# Changing a minibinder against thioredoxin

The target was thioredoxin from *Candidatus* Thioglobus sp.

Target sequence: MIKKIVKLSSASCSPCKQYEPIFNSFKSELESLGWTIEILDVTEDRGGAYAQKYGVRGVPATLIIEEGKDPVVKMGVVNSVSDLLDS

Starting binder sequence: GYLSLEEVFNIAMDMLDKIEEENKDKKEKIEVKINIKELGKGRYIFDVEIDGKPIVVKSLKDLEKLIRSKAKKGFIHFPSLRMEKENDNQ

The predicted pose of the binder on its target:
Amino acid sequence: MIKKIVKLSSASCSPCKQYEPIFNSFKSELESLGWTIEILDVTEDRGGAYAQKYGVRGVPATLIIEEGKDPVVKMGVVNSVSDLLDS
Amino acid sequence: GYLSLEEVFNIAMDMLDKIEEENKDKKEKIEVKINIKELGKGRYIFDVEIDGKPIVVKSLKDLEKLIRSKAKKGFIHFPSLRMEKENDNQ
């Protein structure tokens, strides 16, 4: 049931600004594969809760959360759907 | 043993995520903010704010009952889940 990708960022994060257009370029492909997408700032309460839960200590980070599977945390800029979902 | 604050937080977050997903198709949005307060070793309360109205519950079981009762009426969204250690927020 849960099939969610959470992109964690912050406003002052230079690599996060680099990641924004890259992630947005493949966001629709993820949605077409059935993923719910949340884009969250870790300085806000909801983003902070995801960072806390999944042990994220830096941004940018992308969380891959799927019911029945171990969550996956990808640190840094991820350049494609295949890089995000492979492994 | 007793559950740590982090363990209580993680259980609460899993519960809230599941309830939010189960009810995502409902049209009415009900916002829930939760602050988990550790009062002592193994002792926790949950300060809950539902659409601006405060409610205090004293267990994960009671938290789940409260949130599931509200979920019958609408889509539950939790913009805030926080945790607070006794005397350690300064």

All structures here were modeled rather than measured, so read every effect on binding as a prediction.

## The binder's first helix

The first mutant, E6K, ranked lower than the starting design. The binder's Glu6 had only grazed the target's Gln52, and lysine made no lasting contact, while the binder's Asn10 came away from the target's Lys53. Reversing a charge near that lysine may have been unwelcome, but such small contact differences left the cause uncertain.

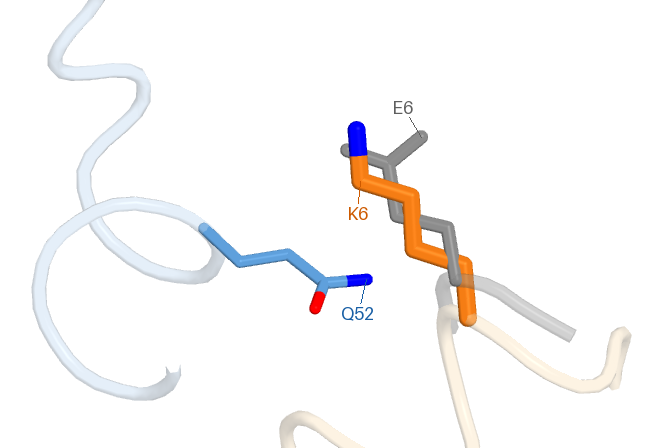
E6K near the target's Gln52, with the old side chain in gray, the new one in orange and the target in blue. Here and below, any dashes link polar atoms that lie close in one sampled model; the text goes by what most predictions agree on, which may be fewer bonds.

With F9M, computed binding went down sharply. The binder's Phe9 had rested against the target's Ala49, Gln52 and Lys53, whereas methionine merely brushed Ala49. Elsewhere, the binder's Asp17 gained a salt bridge to the target's Arg46, and the binder's His77 lost its contact with that arginine. A flexible chain was probably a poor substitute for a broad, rigid ring.

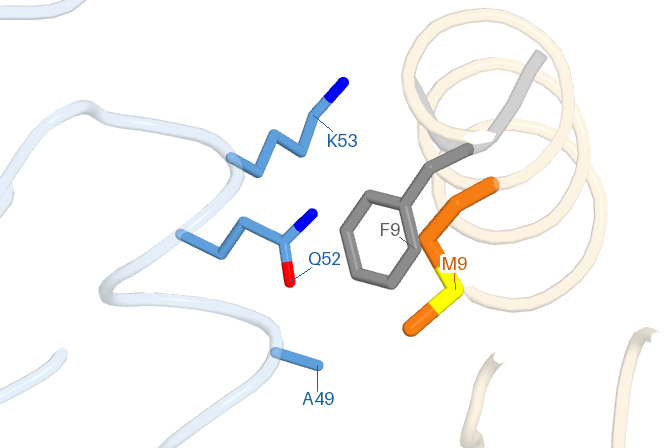
F9M with the target's Ala49, Gln52 and Lys53.

M13V was also predicted to be strongly deleterious. One helical turn further along, the binder's Met13 had reached the target's Ala49, Tyr50 and Lys53. The valine mutant could not be placed reliably on the target, so its contacts were unknown. Valine is short and branches next to the backbone, which plausibly left it unable to span the gap.

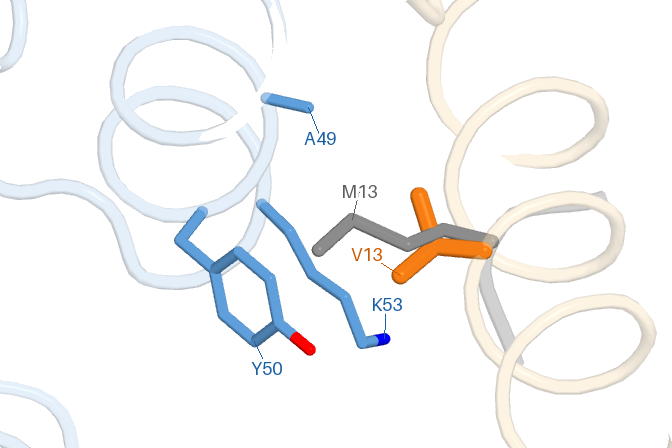
M13V with the target's Ala49, Tyr50 and Lys53.

## The binder's loop and strand beside the target's Asp45 and Arg46

P79E ranked higher than the starting design and became the running best. In this binder loop, proline and glutamate made the same backbone-to-backbone hydrogen bond with the target's Arg46. The differences lay elsewhere: the binder's Phe78 settled against the target's Tyr50, and the binder's Asn10 left the target's Lys53. Proline restricts backbone geometry, so removing it may have let the loop sit more comfortably.

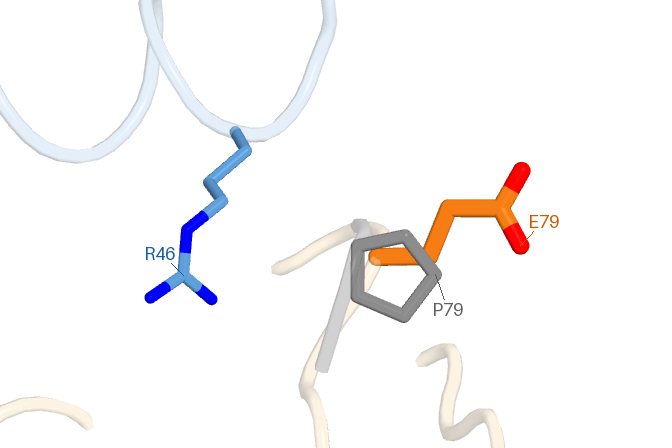
P79E beside the target's Arg46.

Made on that new background, R82I had a large negative predicted effect. In the running best, Arg82 on the binder's fifth strand formed a salt bridge with the target's Asp45. No trustworthy arrangement of the complex emerged for the mutant. Isoleucine offers a carboxylate neither positive charge nor a hydrogen bond, which was a likely reason for the drop.

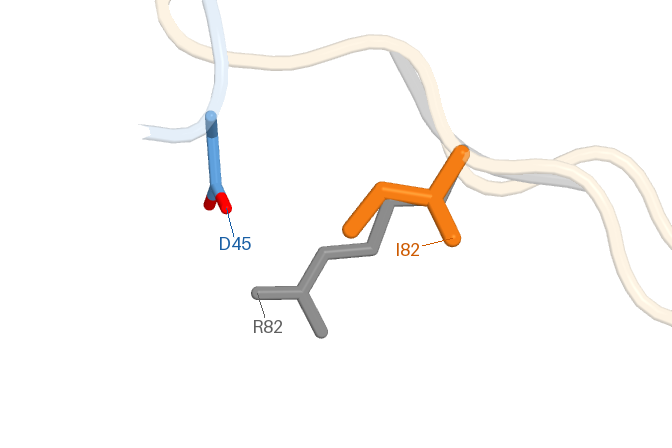
R82I near the target's Asp45, with the mutant laid onto the earlier design's pose.

## The first helix, from the target's Met1 to its Ala49–Tyr54 patch

Computed binding went up with E21D, and this change joined P79E in the running best. The binder's Glu21 had lain against the target's Met1 and Ile2. Aspartate, shorter by one carbon, kept those contacts and added a hydrogen bond to the Met1 backbone. It also came near the like-charged Glu67 of the target, but the binder's Lys18 formed a salt bridge with that glutamate. The new polar pairings apparently outweighed any repulsion.

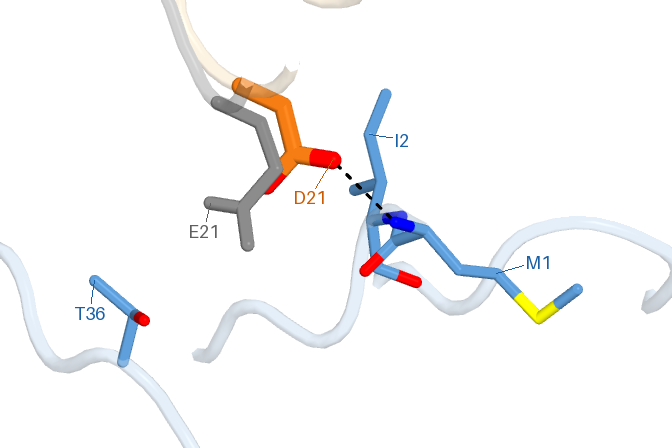
E21D with the target's Met1, Ile2 and Thr36.

M13F was predicted to be beneficial and was carried forward too. The binder's Phe13 retained methionine's contacts with the target's Ala49, Tyr50 and Lys53 and extended to Tyr54. Meanwhile, the binder's Asp17 traded a hydrogen bond to the target's Tyr50 for contact with the target's Ile2. Tyrosine rings, an alanine methyl and the carbon chain of a lysine make a largely nonpolar surface, which the larger ring probably covered more fully.

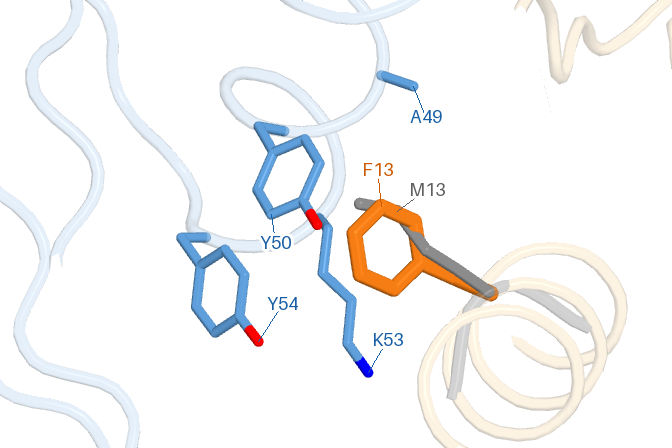
M13F with the target's Ala49, Tyr50, Lys53 and Tyr54.

The F9L mutant ranked far below the running best. Where the binder's Phe9 had covered the target's Ala49, Gln52 and Lys53, leucine only skimmed Gln52. The binder's fifth strand suffered as well: Ser80 lost its hydrogen bond to the target's Asp45, and Met83 lost contact with the target's Gln52. Leucine and methionine are both hydrophobic, so their results suggested that shape mattered more here than greasiness alone.

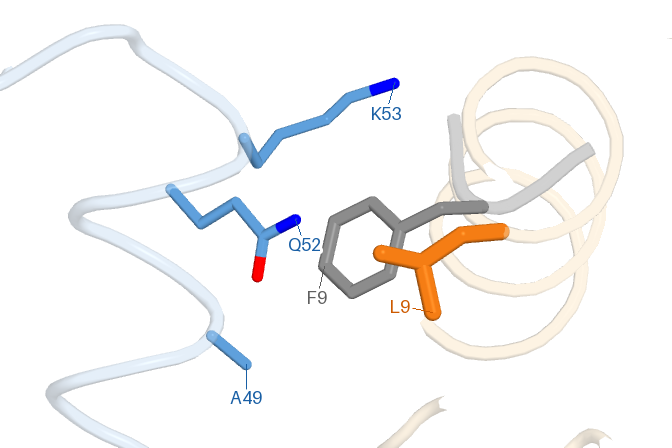
F9L with the target's Ala49, Gln52 and Lys53.

D14T was predicted to be neutral, and the running best kept its aspartate. The binder's Asp14 had formed a salt bridge with the target's Lys53, which threonine hardly reached. Salt bridges exposed to water often contribute little, because both partners are well solvated when apart. That may be why this one could be spared.

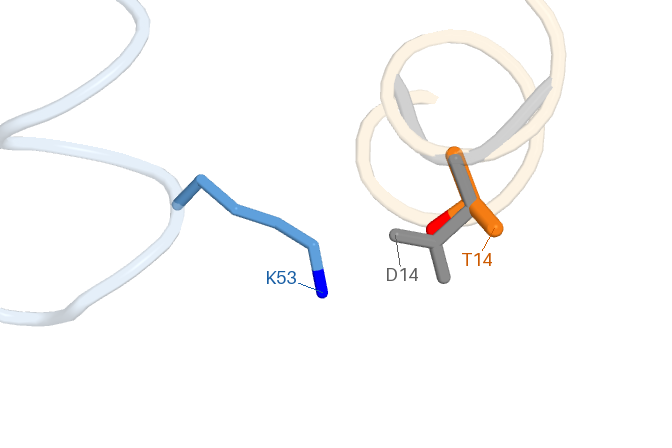
D14T beside the target's Lys53.

For F13I, the predicted effect was negative. Isoleucine at this binder position still met the target's Ala49 and Lys53 but gave up Tyr50 and Tyr54. The binder's Asp17 moved from the target's Ile2 back to Tyr50, and the binder's Asn10 regained the target's Lys53. The binder's Asp21 also drew away from the target's Glu67. These adjustments apparently could not make up for losing the ring's contact with the tyrosines.

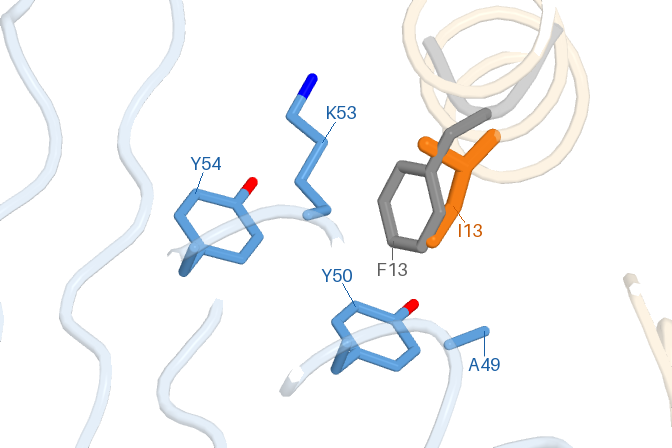
F13I with the target's Ala49, Tyr50, Lys53 and Tyr54.

D14R was computed to be unfavorable. The salt bridge from the binder's Asp14 to the target's Lys53 disappeared, and arginine found no stable partner. Threonine had given up the same bridge without a predicted cost, so that loss alone was an unlikely explanation. More plausibly, the penalty came from placing a long, positive side chain near the lysine.

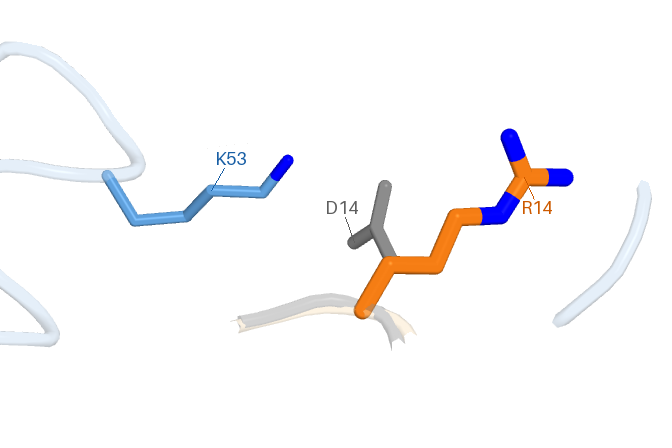
D14R beside the target's Lys53.

## Polar contacts along the target's Met1, Asp45 and Arg46

E79K left computed binding essentially unchanged and was not adopted. Lysine in the binder's loop kept the backbone hydrogen bond to the target's Arg46, just as glutamate had. Since opposite charges performed alike, the earlier gain from P79E probably came from removing proline, with little owed to attraction between glutamate and arginine.

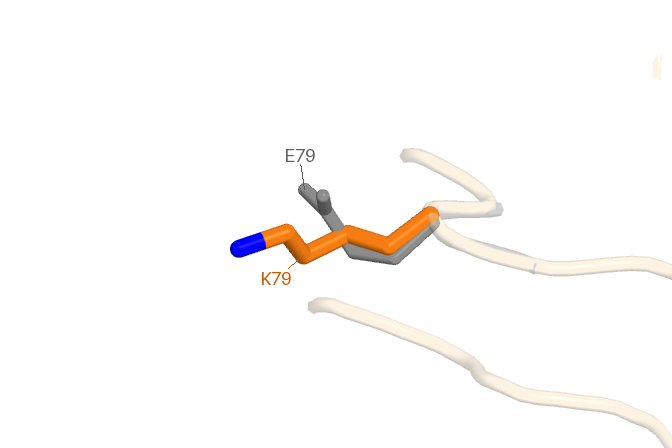
E79K, with no target residue close enough to be drawn.

D21Q ranked lower than the running best. Glutamine at this binder position preserved the hydrogen bond to the target's Met1 backbone and the contact with Ile2, but no longer nestled against Met1. Removing the negative charge near the target's Glu67 brought no net benefit. Glutamine and the original glutamate are both longer than aspartate, and both ranked below it, which pointed to a preference for the shorter side chain.

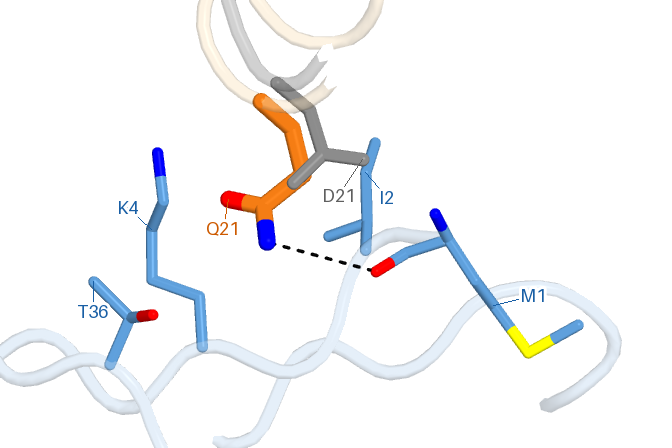
D21Q with the target's Met1, Ile2, Lys4 and Thr36.

The predicted effect of R82K was negligible, so arginine stayed. The binder's Lys82 maintained the salt bridge with the target's Asp45 and also lay against that residue. Set beside the isoleucine mutant, this suggested that the position needed a positive charge on a long arm, and that either basic residue could supply it.

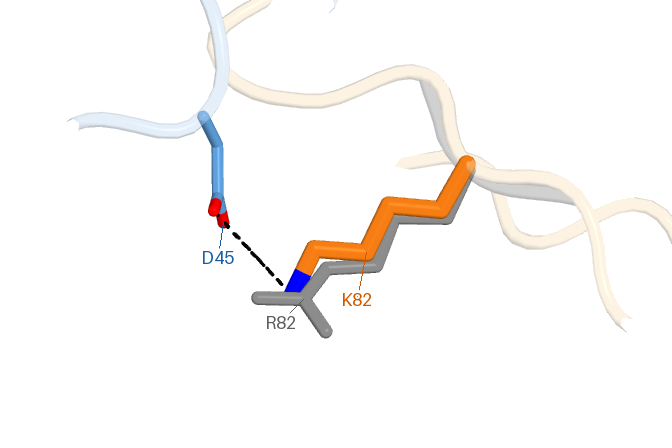
R82K beside the target's Asp45.

Computed binding fell steeply with S80F. The binder's Ser80, on the fifth strand, had both touched and hydrogen-bonded to the target's Asp45. Phenylalanine remained in contact but could not make the hydrogen bond. A bulky, nonpolar ring probably crowded the carboxylate and screened it from water while offering no polar partner in return.

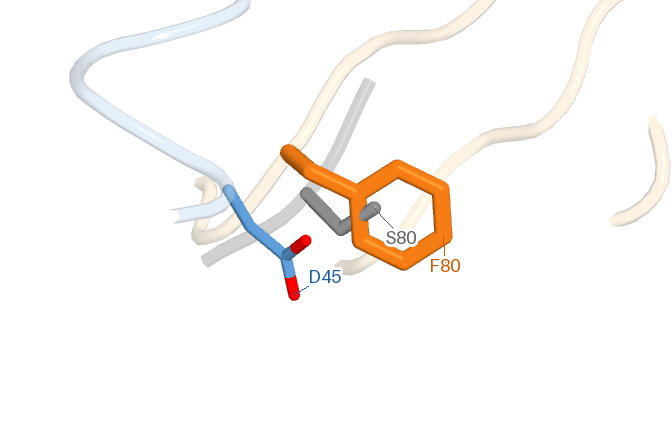
S80F beside the target's Asp45.

## The first helix against the target's Ala49–Tyr54 patch

F13V was predicted to be deleterious. Of the target residues that the binder's Phe13 had covered, valine kept Lys53 and lost Ala49, Tyr50 and Tyr54. As with isoleucine, the binder's Asn10 returned to the target's Lys53, and the binder's Asp17 switched from the target's Ile2 to Tyr50. Unlike the earlier valine mutant, this one could be placed on the target, perhaps helped by P79E and E21D. Both results suggested that valine lacked the necessary reach.

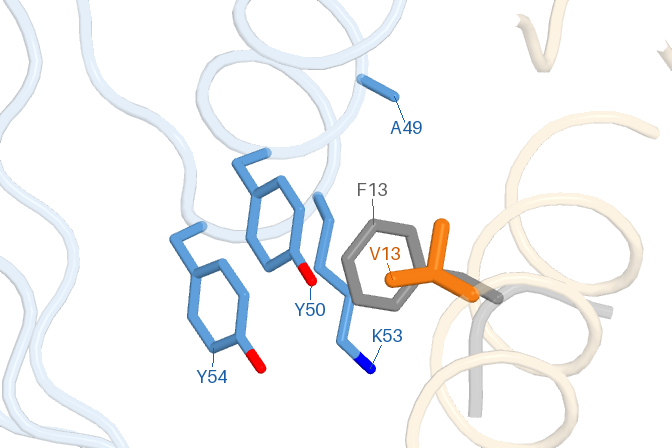
F13V with the target's Ala49, Tyr50, Lys53 and Tyr54.

F9H ranked about level with the running best, which retained phenylalanine. The binder's His9 held on to the target's Gln52 and Lys53, though not Ala49, and the binder's Asn10 picked up Lys53. Histidine is more polar than methionine or leucine but shares phenylalanine's flat aromatic shape, which likely explained its tolerance. The binder's Ser80 also lost its hydrogen bond to the target's Asp45 here, so the S80F penalty may have owed more to bulk than to that bond.

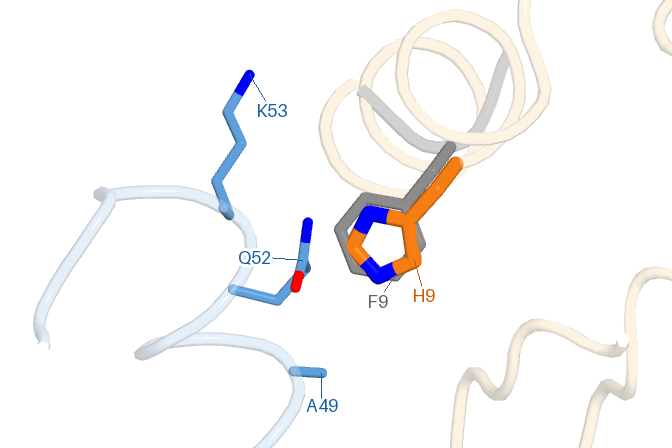
F9H with the target's Ala49, Gln52 and Lys53.

## The whole interface

The best design overall carried P79E, E21D and M13F. It ranked far higher than the starting design, and its interface was predicted with confidence.

Final binder sequence: GYLSLEEVFNIAFDMLDKIEDENKDKKEKIEVKINIKELGKGRYIFDVEIDGKPIVVKSLKDLEKLIRSKAKKGFIHFESLRMEKENDNQ

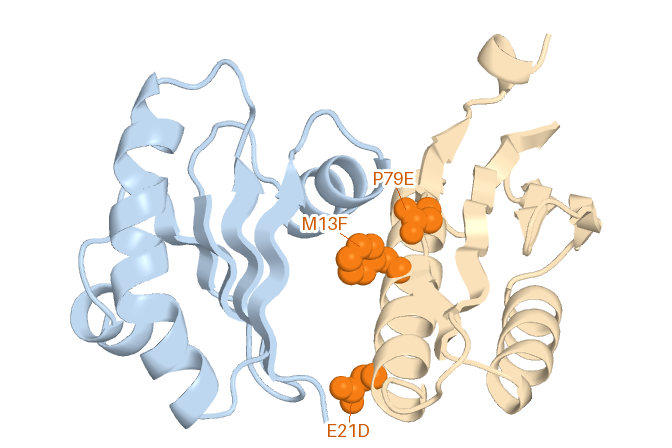
The whole final complex, with the target in pale blue, the binder in pale orange and the side chains that differ from the start as orange spheres.

The predictions favored aromatic rings at binder positions 9 and 13, facing the target's helical patch of Ala49, Tyr50, Gln52, Lys53 and Tyr54. Phenylalanine or histidine served at position 9. At position 13, phenylalanine did best, reaching both tyrosines. Further along the helix, the short Asp21 was preferred against the target's Met1 and Ile2.

Around the target's Asp45, the predictions favored arginine or lysine at binder position 82 and the small, polar serine at position 80. Binder position 79 held the target's Arg46 through its backbone and accepted either charge, while position 14 accepted aspartate or threonine. The binder's Asp17, Lys18 and Glu20 made modeled salt bridges with the target's Lys4, Glu67 and Arg46, respectively, but were never changed, so their importance remained untested.

The choices to avoid, according to these predictions, were methionine or leucine at binder position 9, valine or isoleucine at 13, and the longer glutamate or glutamine at 21. Also disfavored were lysine at 6, arginine at 14, proline at 79, and nonpolar replacements at 80 or 82 facing the target's Asp45.